# A nanobody against a Sphingomonadales flavin reductase family protein

A lysine stands out at this site on the target, a flavin reductase family protein from Sphingomonadales. It projects from a strand and meets acidic side chains from the binder, a nanobody of 112 residues. All structures and outcomes here are computed predictions, not measurements.

Target sequence: MTVAEPEQPGFADAYRIAQRNVASSVHLITTQHRGMPAGMTATAVCSLSFDPHSMLICVNKSASIFDTIERAGSFAINVLSEEDGDIATMFGSTKLTPLRFQSGSWSKLNGNPILQSAVANIACRTISTMDVGTHRVFAANVVAVRTRENCRPLLYKAGEYCSAETLPPLARLMAA

Starting nanobody: EVQLVESGGGLVQAGGSLRLSCVASGIAIEDEDFAWYRQPPGNERDWVATIEKDDTEYADSVKGRFTVSRDNAKNTLYLQMNSLEPEDTATYYCWDTDLFIWGQGTLVTVSS

Modelled complex:
């Protein structure tokens, strides 16, 4: 087993391989300014705290959503369901930007567009930001939530969309 | 089917006035939020005004000259444009911010 370090040849590949092993929930970040919606597919999303209820997202400053989310001061996090794979692909591609809001079923939560098919929608108000390299980190308070029943979250691993399976307790016990 | 149809555009002299209409079908406008945008010849669409529930906002370039309103009984949005300038020449569009639907646009030409 070798440890790769930034100055060594092949570090970028080693880091990419490590990142491909991370399984992540797929999110859609949505916002609006002057009635014009913007959105992006994201995996760099996490819960910060339950006191206060807060979320963190990371946005590339060159992404098409960046100016809108900065000016809006608010956004929604849409935790995508397994049925949302086409929408996730659409909002993850700069070539497909003009098509992004032409499909899907949309409503509003705290003034921002939300995708109705998502497992959950989390409305956020930005409270703090920090610039790191090419990205801005947004910390935000949660101001509203909506959850759908009987749907499964969309996951992403190693370049593929996938689904989550709960490990059965009985199967685990029997294997031990 | 939801449609937005703008009308009321035309040729007008600088300093004149024009009222644009946006007639909606398939929805009740009282349940939706809207914006007016315009596209000058050879340029991108620019924001003109937003009309939401209790609030209106205007671009600095039109503030004090343009007024948005709605008539729920006629299912129609209006853009009243006063003191028109040649720089106001554009195709004007209404935009449903809930459903993400554009109208077809109406051309306004302001001659000097």
């Amino acid at each position: 087993m070798t440890v790769a370090e930034p100055e060594q040849p092949g570090f970028a590949d080693a880091y990419r391989i490590a990142q491909r092993n991370v399984a992540s929930s797929v999110h859609l970040i949505t916002t609006q300014h002057r009635g014009m919606p913007a959105g992006m597919t994201a995996t760099a999303v996490c819960s910060l705290s339950f006191d206060p209820h807060s979320m963190l997202i990371c946005v590339n400053k060159s992404a098409s959503i960046f100016d809108t989310i900065e000016r809006a001061g608010s956004f929604a996090i849409n935790v995508l369901s397994e049925e949302d794979g086409d929408i996730a692909t659409m909002f993850g591609s700069t070539k497909l930007t003009p098509l992004r809001f032409q499909s899907g079923s949309w409503s509003k939560l705290n003034g921002n567009p939300i995708l109705q098919s998502a497992v959950a929608n989390i409305a956020c108000r930005t409270i703090s930001t920090m610039d790191v390299g090419t990205h801005r980190v947004f910390a935000a308070n949660v101001v509203a939530v909506r959850t759908r029943e009987n749907c499964r979250p969309l996951l992403y691993k190693a370049g593929e969309y996938c689904s989550a399976e709960t490990l059965p307790p009985l199967a685990r016990l029997m294997a031990a | 089917e939801v449609q937005l149809v703008e009308s009321g555009g035309g040729l007008v002299q600088a300093g004149g006035s024009l009222r644009l209409s946006c007639v909606a079908s398939g929805i009740a406008i009282e349940d939706e939020d809207f914006a007016w945008y315009r596209q000058p010849p050879g340029n991108e669409r620019d924001w003109v005004a937003t009309i939401e529930k209790d609030d209106t906002e205007y671009a600095d370039s039109v503030k004090g000259r343009f007024t948005v309103s709605r008539d729920n009984a006629k299912n129609t949005l209006y853009l009243q444009m006063n003191s028109l300038e040649p720089e106001d020449t554009a195709t004007y569009y209404c935009w449903d911010t809930d459903l993400f639907i554009w109208g077809q646009g109406t051309l306004v030409t302001v001659s000097s």

Numbering is sequential along each chain and follows no antibody scheme. The lysine, target K108, forms salt bridges with binder D33 in CDR1 and D98 in CDR3, and a hydrogen bond with T97 in CDR3. Also in CDR3, F100 rests against target P37, F101, W106 and P113, while W95 lies along target G35, M36 and P37. The binder's framework residues Y37, W47 and W102 meet the target's R34–M36 stretch.

Each variant is built on the incumbent, the best design so far, and compared with it. Replacements always refer to the binder.

## D98E/F100Q

D98 lies against target K108 and pairs with its charge, while F100 contacts target P37, F101, W106 and P113. The variant comes out far behind in the prediction, with no reliable placement on the target. Glutamine is probably a poor substitute for a ring on this nonpolar patch, and glutamate may overreach the lysine, but their effects cannot be separated.

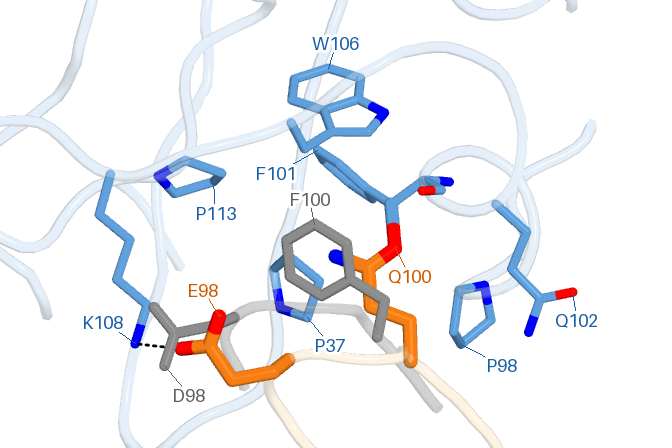
D98E/F100Q near target P37, F101, W106, K108 and P113, with old side chains gray, new ones orange and target residues blue. Throughout, dashed lines are the polar contacts of just the one model drawn; the text goes by what most predictions agree on, which may be fewer bonds.

## T50V/T97G

T50 in CDR2 grazes target R34. T97 sits against target G35 and hydrogen-bonds to K108. This pair is expected to reduce affinity sharply, and the binder's position becomes uncertain. Valine is close to threonine in shape, so suspicion falls more on glycine, which removes the hydrogen-bonding side chain and may loosen CDR3.

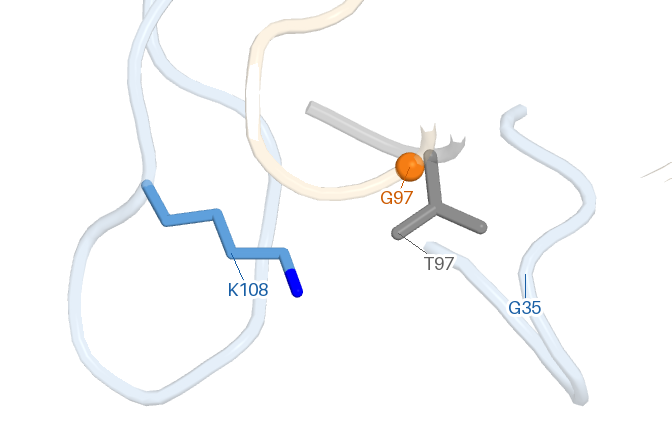
T97G beside target G35 and K108.

## T50V/T97K/F100Y

The same threonines, near target R34 and at G35 and K108, change along with F100 on the nonpolar patch. The prediction puts this variant far behind and yields no dependable contacts. A lysine at 97 would bring positive charge toward target K108, a plausible liability, though the other replacements may contribute.

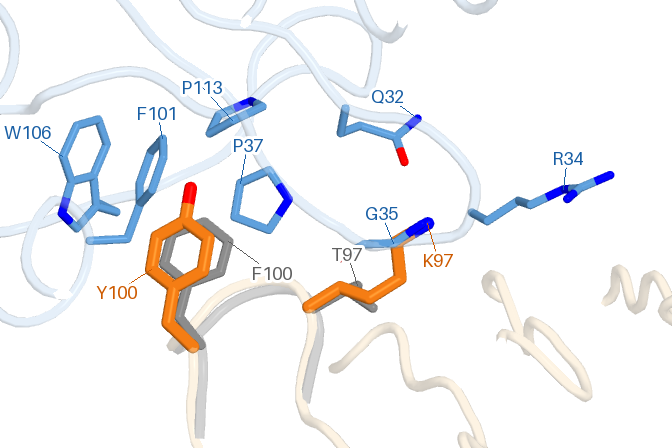
T97K/F100Y laid onto the earlier design's pose, near target R34, G35, P37, F101 and W106.

## A28N/D54E

Neither A28 in CDR1 nor D54 in CDR2 touches the target consistently. The variant comes out ahead in the prediction and becomes the incumbent, so both replacements carry forward. N28 and E54 also lack steady target contacts, which leaves the gain unexplained.

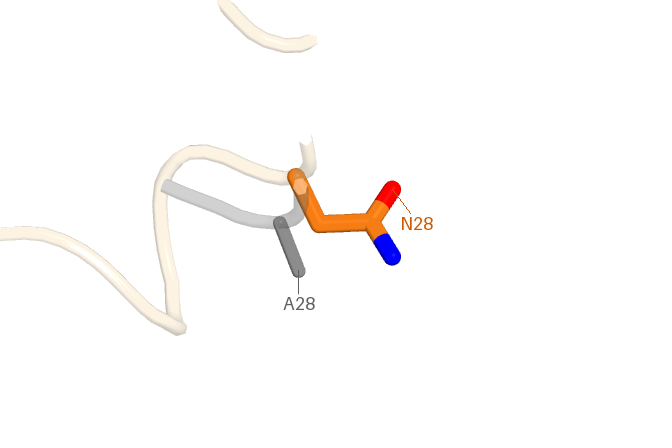
A28N, with no target residue close enough to be drawn.

## D33Y/W95Y

D33 makes a salt bridge with target K108. In the incumbent, W95 hydrogen-bonds to the backbone of target G35 and leans on M36. A large reduction in affinity is expected, and no trustworthy binding mode emerges. Tyrosine lacks the charge of D33, and at 95 its smaller ring and differently placed donor may not reproduce the tryptophan's fit.

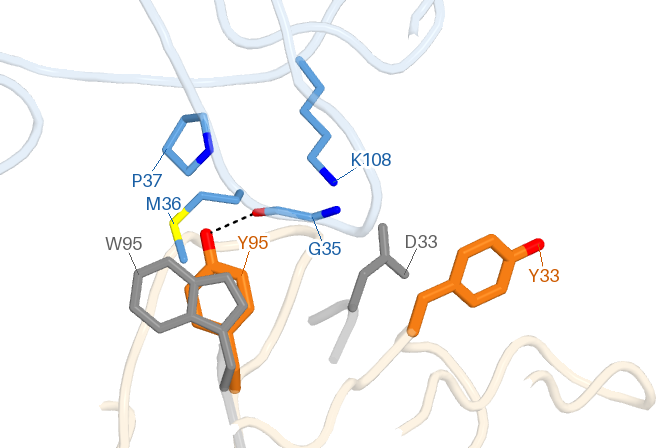
D33Y/W95Y near target G35, M36, P37 and K108.

## T97D/F100Y

T97 touches target G35 and hydrogen-bonds to K108, and F100 covers the patch around target W106. Changing both leaves the variant far behind in the prediction, without a settled position. Aspartate might seem suited to a lysine, but binder D33 and D98 already serve it, and another acid could repel them. The tyrosine may add its own cost.

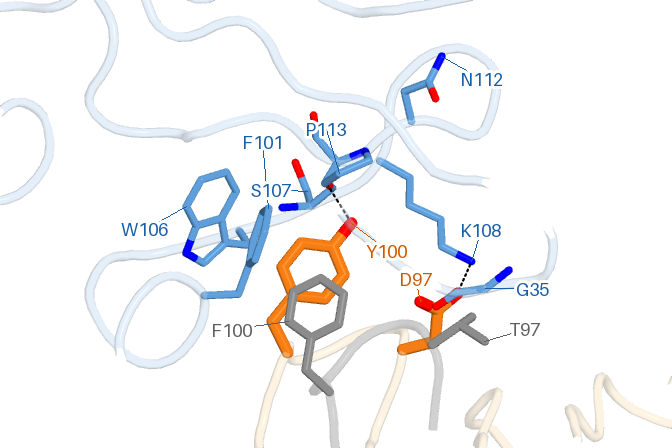
T97D/F100Y near target G35, F101, W106, K108 and P113.

## D33E/W95D

D33 pairs with target K108, and W95 meets target G35 and M36. Predicted affinity drops steeply, and the complex is too uncertain to assign contacts. Glutamate keeps the charge at 33, so the more obvious suspect is W95D, which puts a small acid where a broad ring met methionine.

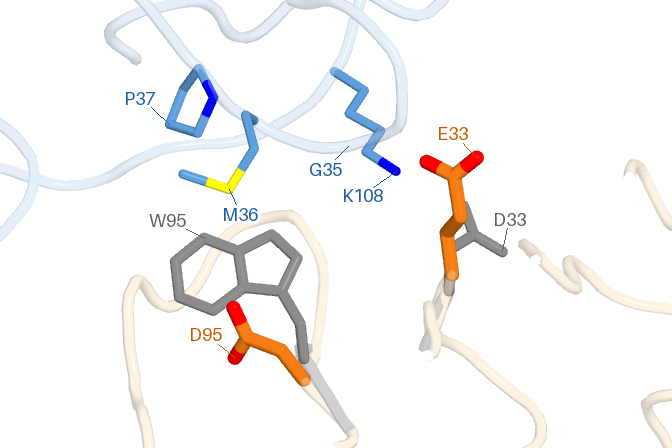
D33E/W95D laid onto the earlier design's pose, near target G35, M36, P37 and K108.

## T50Q/F100Y

T50 brushes target R34, while F100 lies against target P37, F101, W106 and P113. This variant comes out behind in the prediction, though it retains a defined binding position. Q50 lightly touches target R34 and G35, and Y100 keeps P37, F101 and W106 but loses P113. The added hydroxyl may shift the ring, although Q50 could share the blame. Since the complex holds here, F100Y alone may not explain the larger losses in earlier variants containing it.

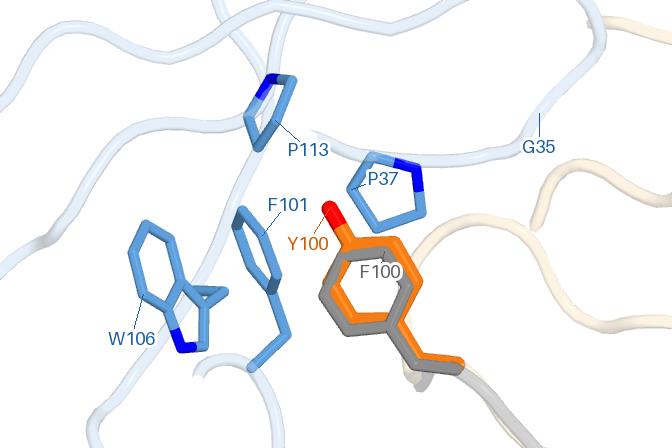
F100Y near target G35, P37, F101, W106 and P113.

## D33P/F100Y

The replaced residues supply a salt bridge to target K108 and the ring beside target W106. The variant falls far behind in the prediction, and its docking is unresolved. As Y100 was compatible with a defined complex alongside Q50, proline may supply the extra damage by removing the charge and constraining the CDR1 backbone.

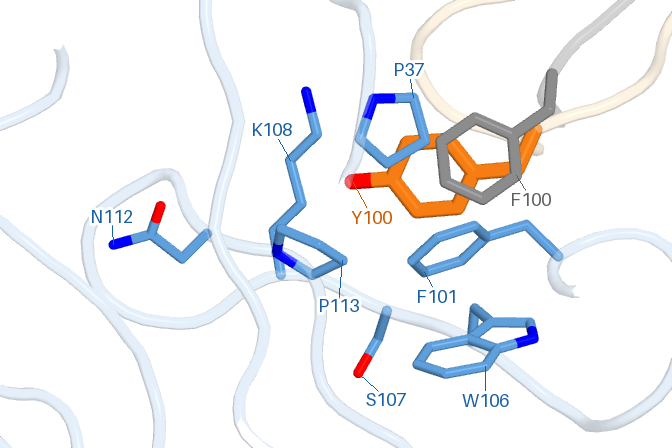
F100Y near target P37, F101, W106, K108 and P113.

## D33A/F100L

Again the changes fall on D33, partner of target K108, and F100 on the nonpolar patch. They are expected to reduce affinity greatly, and the new side chains cannot be placed with confidence. Alanine cannot form a salt bridge, and leucine, though hydrophobic, lacks a flat face to offer target F101 and W106. Either could matter.

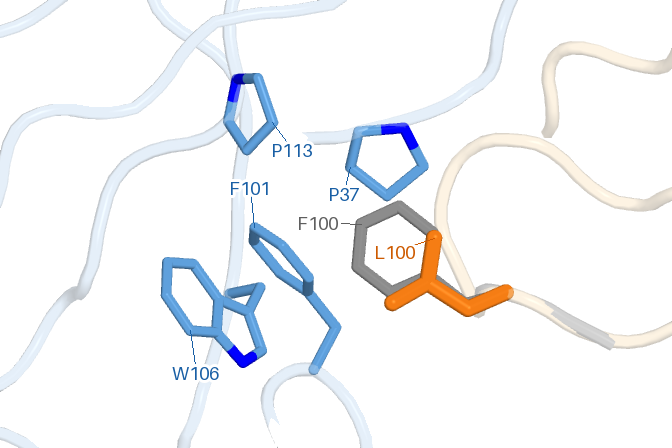
F100L laid onto the earlier design's pose, near target P37, F101, W106 and P113.

## D33I/D98G

Both aspartates form salt bridges with target K108, and D98 also rests against it. In the prediction this variant finishes far behind, with no credible arrangement of the chains. The lysine is left without its acidic partners, a likely cause, and glycine may also make CDR3 more flexible.

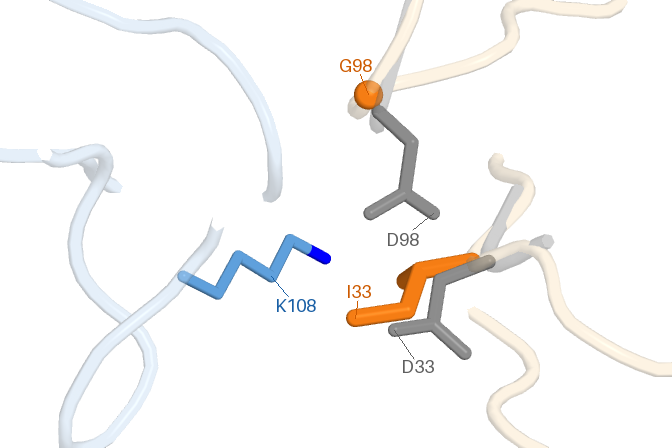
D33I/D98G laid onto the earlier design's pose, beside target K108.

## T50R/D98G

T50 sits at the edge of target R34, and D98 pairs with target K108. Much lower affinity is expected, and the binder finds no definite position. Keeping D33 is not enough here. Arginine near R34 and the loss of an acid near K108 could both work against binding to this positively charged site.

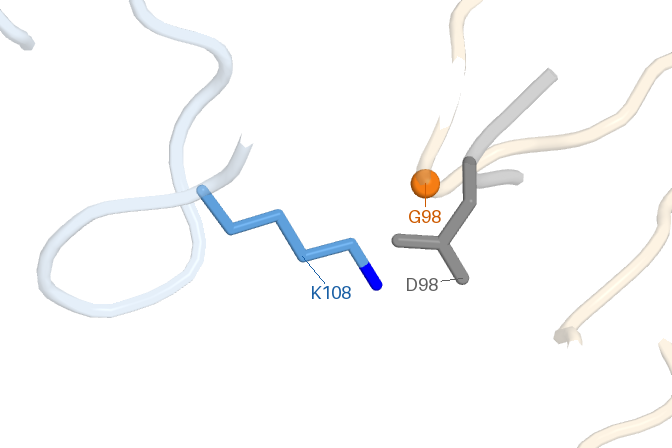
D98G beside target K108.

## D33I/T50Q/D98E

D33 and D98 hold target K108, while T50 makes light contact with target R34. The combination lands far behind in the prediction and gives no usable contacts. Glutamate preserves a negative charge at 98, but its extra length may misplace that charge, and isoleucine removes the other salt bridge outright.

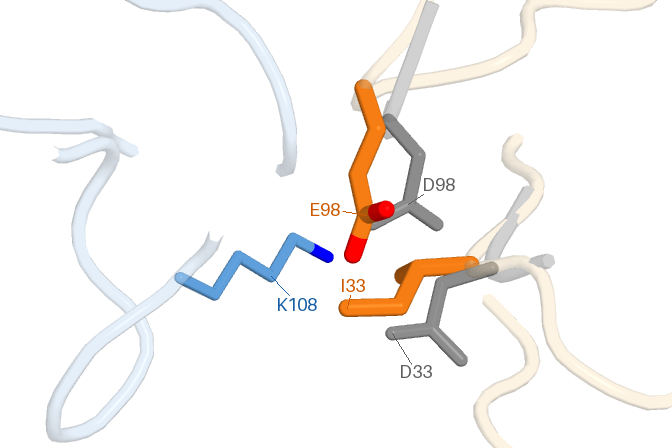
D33I/D98E laid onto the earlier design's pose, beside target K108.

## D33Q/W95I

D33 binds target K108, and W95 reaches the target's G35 backbone and M36. These replacements are expected to reduce affinity severely, and the binding mode is left in doubt. Glutamine is polar but uncharged, and isoleucine is nonpolar but has no side-chain donor, so each probably preserves only part of the original role.

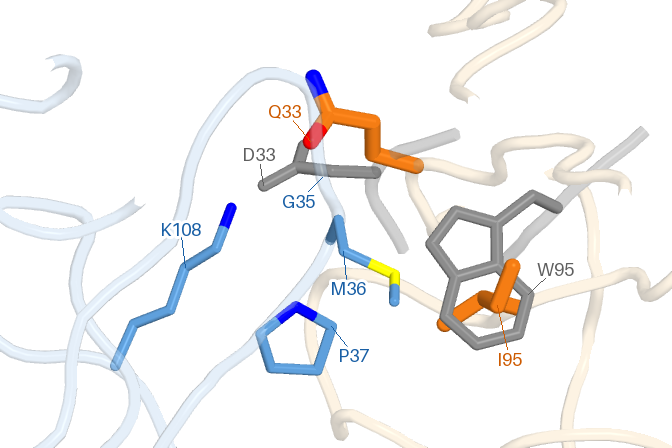
D33Q/W95I near target G35, M36, P37 and K108.

## D33M/F100G

D33 contributes its charge at target K108, and F100 its ring at target P37, F101, W106 and P113. The prediction places the variant far behind, with no convincing complex. Methionine is neutral and glycine leaves the patch uncovered, so the binder probably loses its grip in both places.

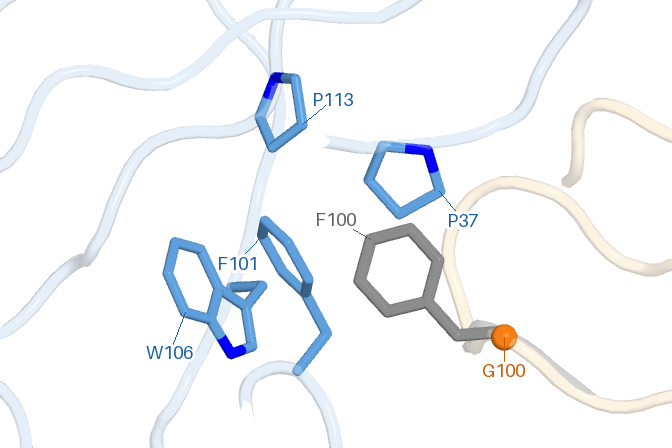
F100G laid onto the earlier design's pose, near target P37, F101, W106 and P113.

## D33E/W95E/D98N

The aspartates flank target K108, and W95 contacts target G35 and M36. Expected affinity falls heavily, and no placement is reliable. The net charge is unchanged, which suggests that location and shape matter: an acid at 95 is unlikely to replace either the tryptophan's ring or the salt bridge from 98.

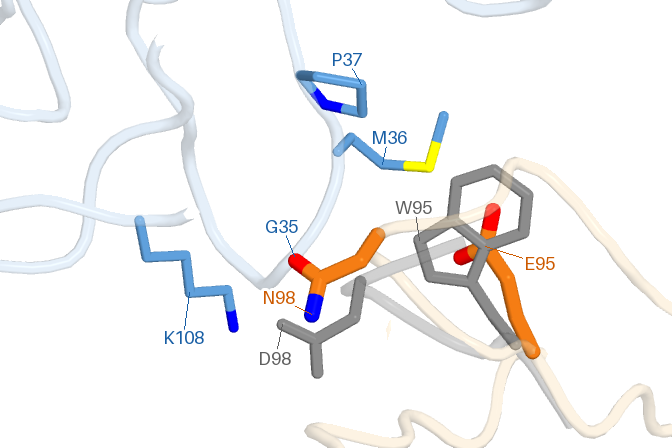
W95E/D98N laid onto the earlier design's pose, near target G35, M36, P37 and K108.

## E32H/F34Y

Binder E32 and F34 sit on either side of D33 in CDR1, and neither has a steady target contact. The pair is expected to enhance affinity, and it joins A28N/D54E in the new incumbent. H32 and Y34 make no steady contacts either. An indirect effect on the loop is possible, but the contacts offer no explanation.

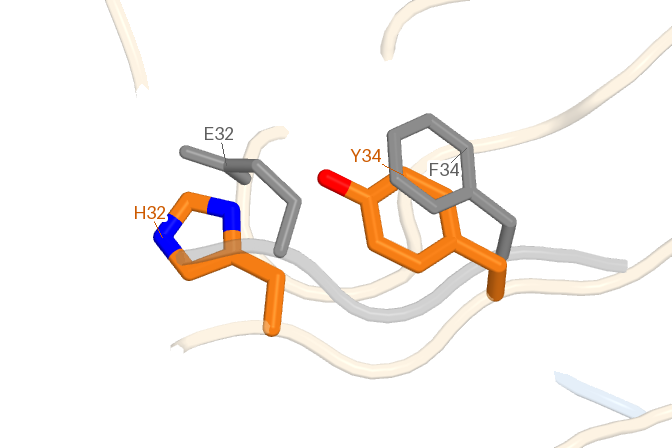
E32H/F34Y, with no target residue close enough to be drawn.

## E30S/T50L/T56I

E30 in CDR1 and T56 in CDR2 have no consistent contact with the target, and T50 only skims target R34. The variant comes out ahead in the prediction, and all its replacements are kept. L50 now rests against R34, while S30 and I56 still lack steady contacts. Leucine may suit the nonpolar stem of the arginine better than threonine does, but no variant isolates its contribution.

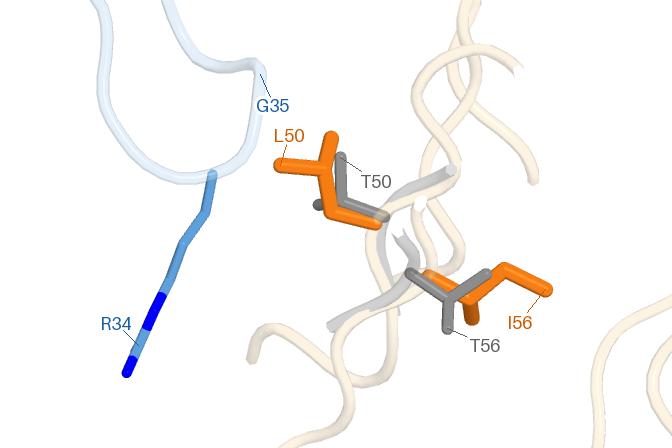
T50L/T56I near target R34 and G35.

## The final design and what the predictions favor

The best design carries A28N/E30S/E32H/F34Y/T50L/D54E/T56I. It comes out far ahead of the start in the prediction, although confidence in its modelled interface is only moderate.

Final nanobody: EVQLVESGGGLVQAGGSLRLSCVASGINISDHDYAWYRQPPGNERDWVALIEKEDIEYADSVKGRFTVSRDNAKNTLYLQMNSLEPEDTATYYCWDTDLFIWGQGTLVTVSS

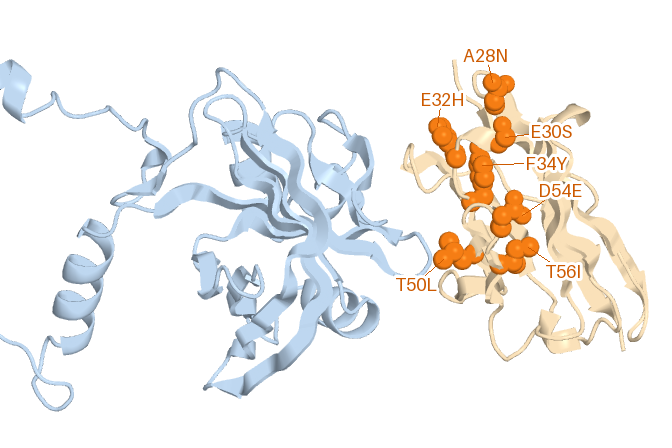
The whole final complex, with the target pale blue, the binder pale orange and side chains that differ from the start as orange spheres.

The predictions favor binder aspartates at 33 and 98 and a threonine at 97 around target K108, plus phenylalanine at 100 against target P37, F101, W106 and P113. Tryptophan at 95 supplies a hydrogen bond to the target's G35 backbone and a broad surface for M36. Framework Y37 hydrogen-bonds to the target's R34 backbone and joins W102 against M36, while W47 lies against R34; these framework residues were never varied. Leucine at 50 adds a nonpolar contact with target R34, and the other retained replacements are in CDR1 and CDR2 positions without steady contacts.

Every variant that altered binder 33, 95, 97, 98 or 100 came out behind, though always with several replacements at once, so individual costs remain uncertain. The predictions favor keeping those residues and varying their surroundings. They argue against removing the acids at target K108, bringing positive charge near target K108 or R34, and exchanging the aromatic rings at 95 and 100 for smaller or more polar side chains.